How does a binder cover an oily patch of protein surface while also satisfying the charged and polar groups around it? That is the problem posed by this site on large ribosomal subunit protein mL53 from Saccharomycetales, where nonpolar side chains on helices and strands lie among arginines and exposed backbone. The binder is a nanobody. All structures and outcomes here are computed, and none is a measurement of affinity.

Target sequence: MITKYFTSAIVRMPPAGHAAKLARVFLAQIPPRQRTDIDVQFKLLNPTETAVPEIKVKFKDGTLLDVDPLTTSTREMVETFDRHSRKLQVEDALKE

Starting nanobody: EVQLVESGGGLVQAGGSLRLSCVASGISIGGHMLAWYRQPPGNERDWVATILDGWIFYADSVKGRFTVSRDNAKNTLYLQMNSLEPEDTATYYCWDFESAIWGQGTLVTVSS

Residues are numbered sequentially along each chain, with no antibody numbering scheme. Each round mutates the reference, meaning the best design so far, and is compared with it. The starting nanobody is the first reference.

Does M33V/G54T make the binder–target association less stable? No, predicted stability is about the same. In CDR1, M33 lies against the target's M13, R24 and F42, while the shorter valine reaches only R24. In CDR2, T54 forms a hydrogen bond to target R35, which glycine only grazes, and the binder's L52 picks up target M13. These changes may offset one another, and the reference stays.

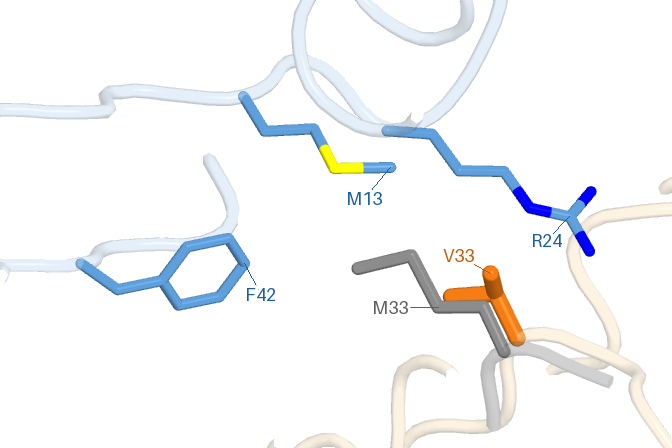
M33V beside target M13, R24 and F42, with the old side chain in gray, the new one in orange and target residues in blue. Throughout, dashed lines are the polar contacts of just the one model drawn; the text counts only contacts that most of the models share.

Is F57V/E98N a gain, a loss or neutral for binding? A large predicted loss. In the reference, F57 of CDR2 covers the target's L27, V40 and F42, and E98 of CDR3 forms a salt bridge with target R24. The variant cannot be placed on the target with confidence, so its contacts are unknown and neither mutation can be singled out.

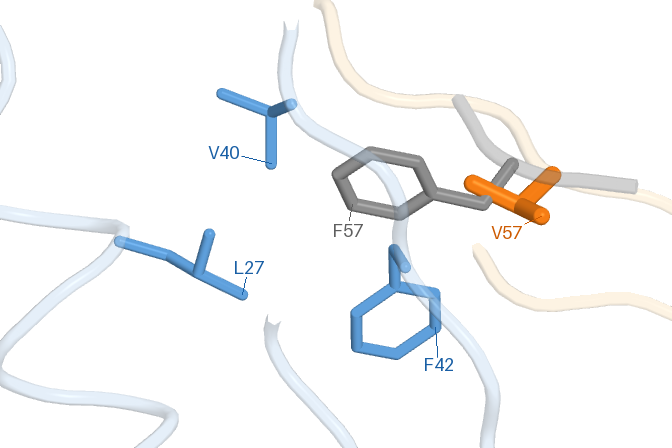
F57V with target L27, V40 and F42.

Is the F57Y variant worse at binding than the reference? Yes, it is predicted to be worse. Tyrosine keeps target V40 and F42 but loses L27. The binder's nearby W55 also loses both its packing against L27 and its hydrogen bond to that residue's backbone. The added hydroxyl probably fits poorly in this nonpolar patch and unsettles its neighbor.

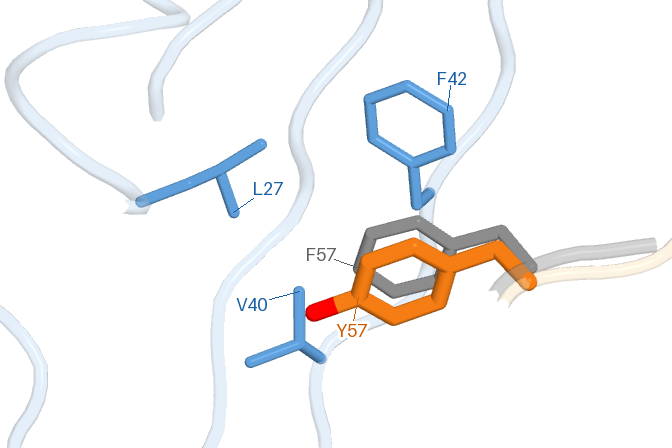
F57Y with target L27, V40 and F42.

Does F57Y/F97N destabilize the complex? Yes, the modelled association is far less stable. Y57 again misses target L27, and W55 no longer packs there. In CDR3, F97 rests on the target's M13 and P15, whereas asparagine offers a hydrogen bond to the P15 backbone instead. Since F57Y alone costs less, N97 seems to add to the damage in this pairing.

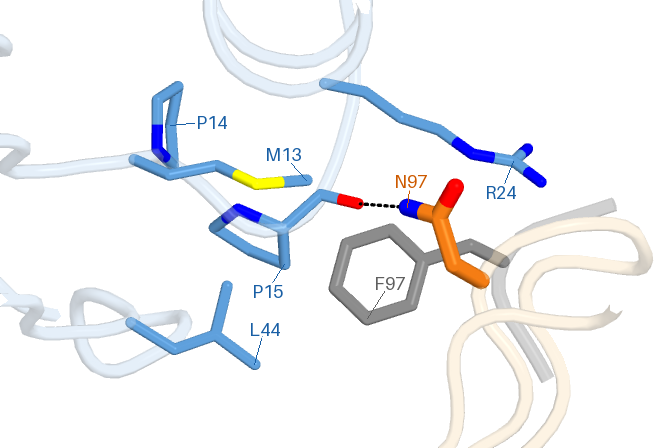
F97N with target M13, P15 and R24.

How would you label F97R/E98Q: gain, loss or neutral? Neutral, by prediction. R97 gives up the packing on target M13 and P15 and brings a positive charge near target R24. Q98 loses the salt bridge to that arginine, and the binder's L52 slips off target L27. These contacts look unfavorable and do not explain the even result. Neither mutation is kept.

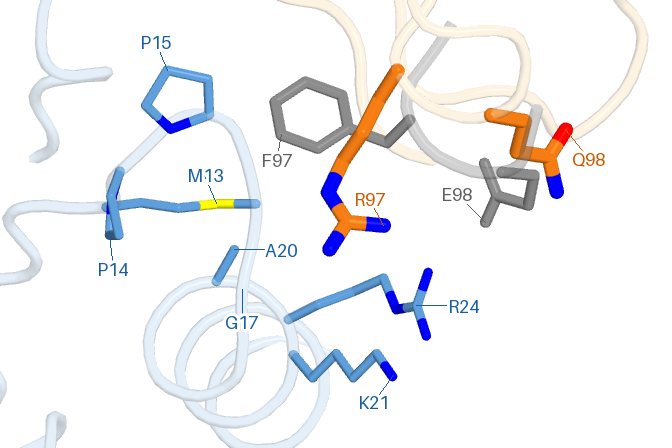
F97R and E98Q with target M13, P15 and R24.

Does the L52M variant bind worse than the reference? No, the two are predicted to be comparable. This CDR2 leucine lies against R24 and L27 on a target helix. Flexible methionine keeps those contacts and extends to A28, but the extra reach brings no clear benefit, so leucine stays.

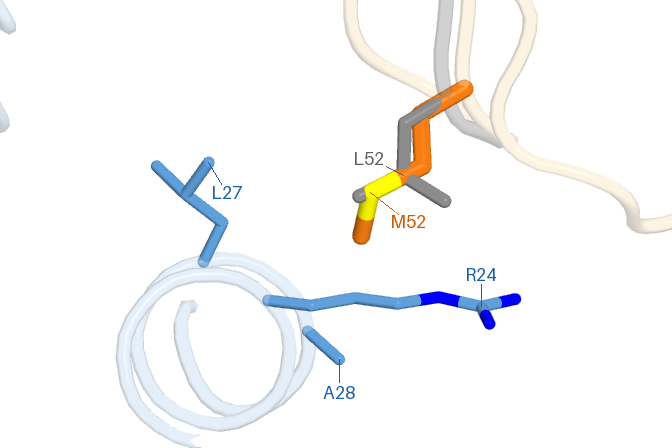
L52M with target R24, L27 and A28.

Does E98Q/A100E make the association less stable? No, it is predicted to become more stable. Q98 packs against target R24 in place of the salt bridge. Also in CDR3, A100 has no lasting contact, while E100 brushes the target's A16 and G17. The binder's W95 gains a hydrogen bond to the backbone of target P15, and its framework R45 settles on target P47. The loop may sit better overall, though neither mutation is tested alone. Both enter the reference.

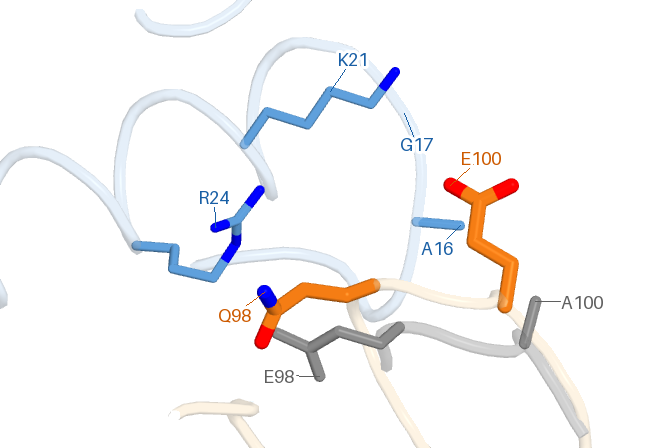
E98Q and A100E with target A16, G17 and R24.

Is S28N a gain, a loss or neutral? It is computed to be neutral. Neither serine nor asparagine at this CDR1 position makes a persistent contact with the target, which is probably why exchanging one small polar side chain for another matters so little. The reference is unchanged.

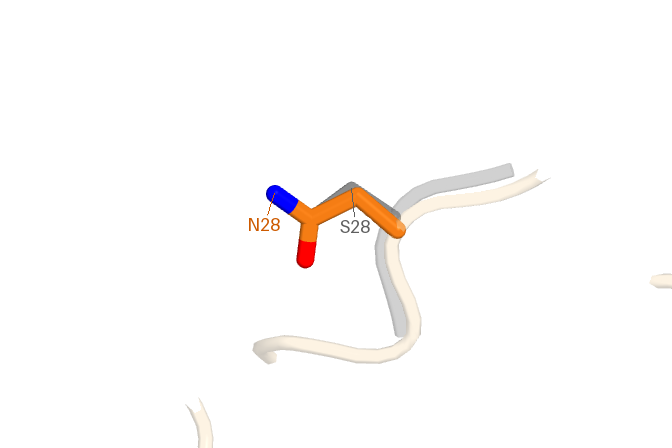
S28N, with no target residue close enough to be drawn.

Is the G30D/L52F variant a poorer binder than the reference? No, it is predicted to be better. Position 30 in CDR1 stays clear of the target as either glycine or aspartate. L52 packs only on target L27 in this reference, while phenylalanine spans R24, L27 and A28. The binder's D53 gains a salt bridge and a backbone hydrogen bond with target R35, and F97 reaches target R24 as Q98 leaves it.

A broad, rigid ring may brace CDR2 against the helix better than methionine, which reaches the same residues without benefit in an earlier reference. An indirect contribution from D30 remains possible. Both mutations are carried forward.

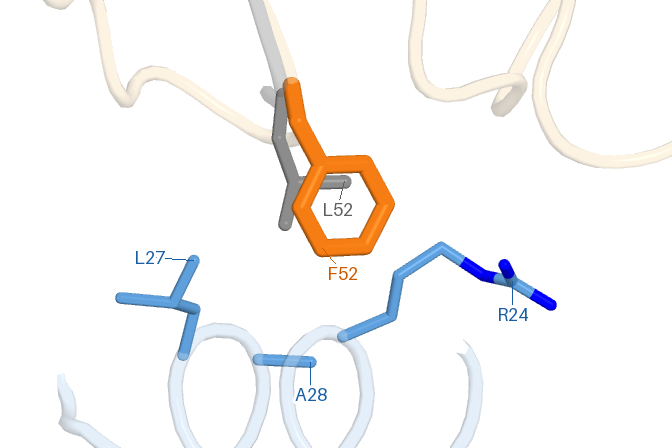
L52F with target R24, L27 and A28.

Does M33F/G54D weaken the association? Yes, predicted stability falls. F33 contacts target M13, R24 and F42 just as methionine does, and D54 adds a salt bridge to target R35. However, the binder's D53 loses its backbone hydrogen bond to R35, and F97 shifts from target L44 toward A20 and K21. Crowding by the ring or repulsion between the adjacent aspartates could be responsible.

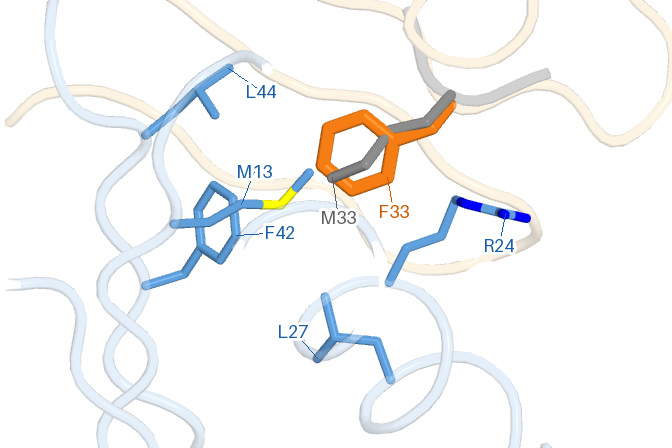
M33F with target M13, R24 and F42.

Does F97Y count as a gain, a loss or neutral? A predicted loss. F97 now lies against the target's M13, P15, R24 and L44. Tyrosine trades L44 for A20 and forms a hydrogen bond to the K21 backbone. Meanwhile the binder's W95 loses its hydrogen bond to target P15, and M33 comes off target R24. Accommodating the hydroxyl appears to cost more in neighboring contacts than it returns.

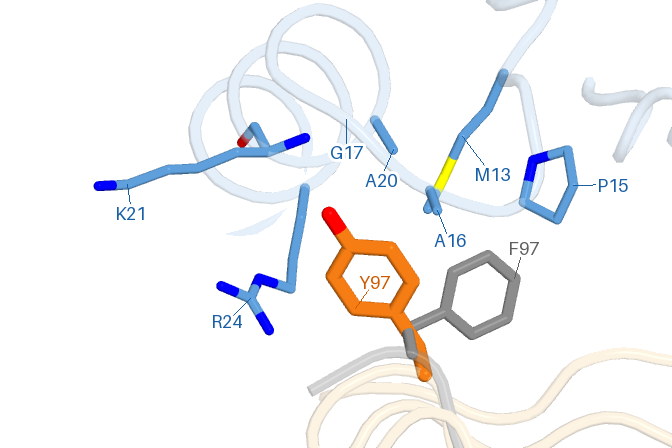
F97Y with target M13, P15, A20, K21 and R24.

Is the F57H variant worse at binding than the reference? Yes, the prediction is worse. Histidine keeps target F42 but loses L27 and V40. Its smaller, more polar ring is apparently a poor cover for this hydrophobic surface.

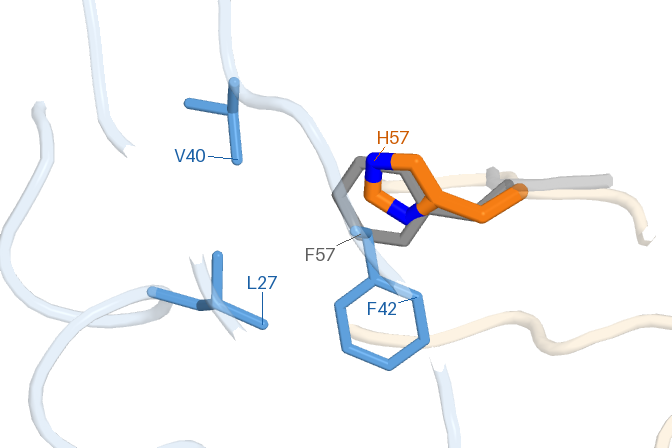
F57H with target L27, V40 and F42.

Does M33E/W55L make the complex less stable? Yes, it is predicted to be much less stable. E33 forms a salt bridge with target R24 but gives up M13 and F42. In CDR2, W55 covers target L27, I30, R35 and V40 and donates a hydrogen bond to the L27 backbone. Leucine retains only the packing on L27 and R35. The binder's F52 also loses target R24 and A28, and D53 loses its salt bridge. Removing the large indole plausibly loosens the whole loop, although E33 may share the blame.

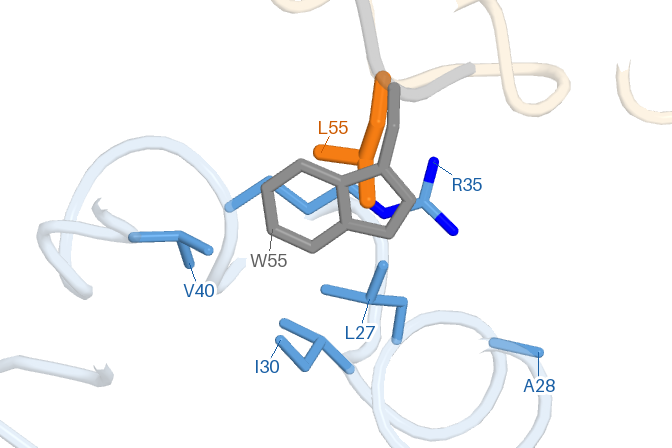
W55L with target L27, I30, R35 and V40.

Which label fits F57M: gain, loss or neutral? Loss, according to the prediction. Like histidine, methionine holds on to target F42 and lets go of L27 and V40. Being nonpolar is not enough, which suggests that the shape of the phenyl ring matters too.

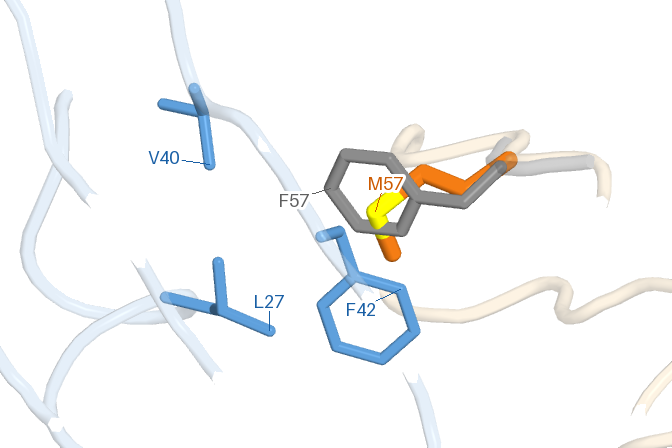
F57M with target L27, V40 and F42.

Does the F97V variant bind worse than the reference? No, it is expected to bind better. Valine only skims target M13, P15, A20 and R24, giving up the ring's closer packing and its contact with L44. The binder's Q98 returns to target R24, while M33 loses target F42. Less packing does not itself explain a gain, but a compact nonpolar side chain may let CDR3 settle with less strain. V97 joins the reference.

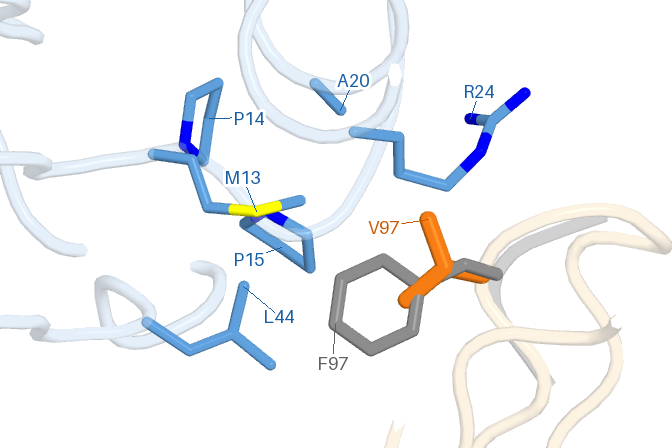
F97V with target M13, P15, A20 and R24.

Does G54L/F57R lower the stability of the association? Yes, predicted stability drops sharply. L54, like glycine, only grazes target R35. R57 keeps target F42 and forms a hydrogen bond to the V40 backbone, but loses the packing on L27 and V40. The binder's T50 gains target L44, while framework W47 loses F42 and D53 loses its backbone hydrogen bond to R35. A charge on the oily patch is a likely cause, though L54 may contribute.

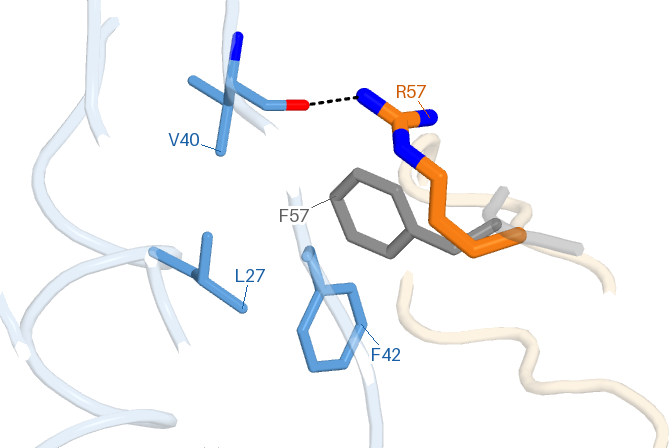
F57R with target L27, V40 and F42.

Is M33D/T50F a gain, a loss or neutral? A computed loss. D33 forms a salt bridge with target R24 but leaves M13. In CDR2, T50 touches only target F42, whereas phenylalanine also reaches M13 and L44. Elsewhere, the binder's R45 comes off target P47 and Q98 off target R24. The larger ring may displace its neighbors, or aspartate may be costly to bury, and this pair cannot separate the two.

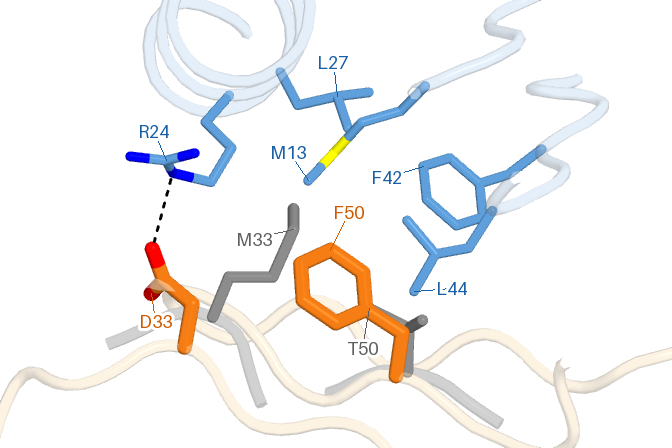
T50F and M33D with target M13, R24, F42 and L44.

The best design overall carries G30D/L52F/F97V/E98Q/A100E. It is predicted to bind far better than the starting nanobody, and its interface is modelled with confidence.

Final nanobody: EVQLVESGGGLVQAGGSLRLSCVASGISIDGHMLAWYRQPPGNERDWVATIFDGWIFYADSVKGRFTVSRDNAKNTLYLQMNSLEPEDTATYYCWDVQSEIWGQGTLVTVSS

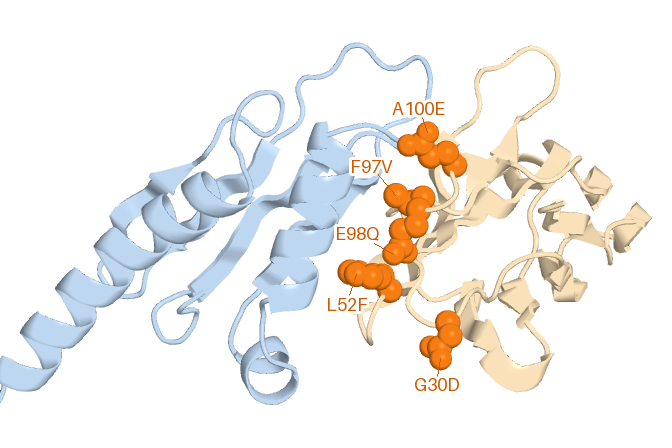
The final complex, with the target in pale blue, the binder in pale orange and side chains that differ from the start as orange spheres.

What does this target want from a binder? The predictions favor an aromatic CDR2, with F57 over target L27, V40 and F42, W55 covering L27, I30, R35 and V40, and F52 along the helix at R24, L27 and A28. Among these rings, D53 supplies a negative charge for target R35. Phenylalanine at binder position 57 has the firmest support, since tyrosine, histidine and methionine each do worse on their own.

In CDR3, the predictions favor compact, nonpolar V97 alongside the Q98/E100 pair, with W95 against target P15. Binder M33 provides uncharged packing on target M13 and R24. Framework Y37, W47 and W102, with polar help from E44, R45 and D46, hold the target stretch from F42 to T48, although no round tests them.

The predictions argue against replacing F57 and against tyrosine at position 97. More tentatively, because these mutations come in pairs, they disfavor shrinking W55, enlarging T50 or placing an acid at position 33. On this surface, a new salt bridge or hydrogen bond tends not to pay when it comes at the expense of existing packing.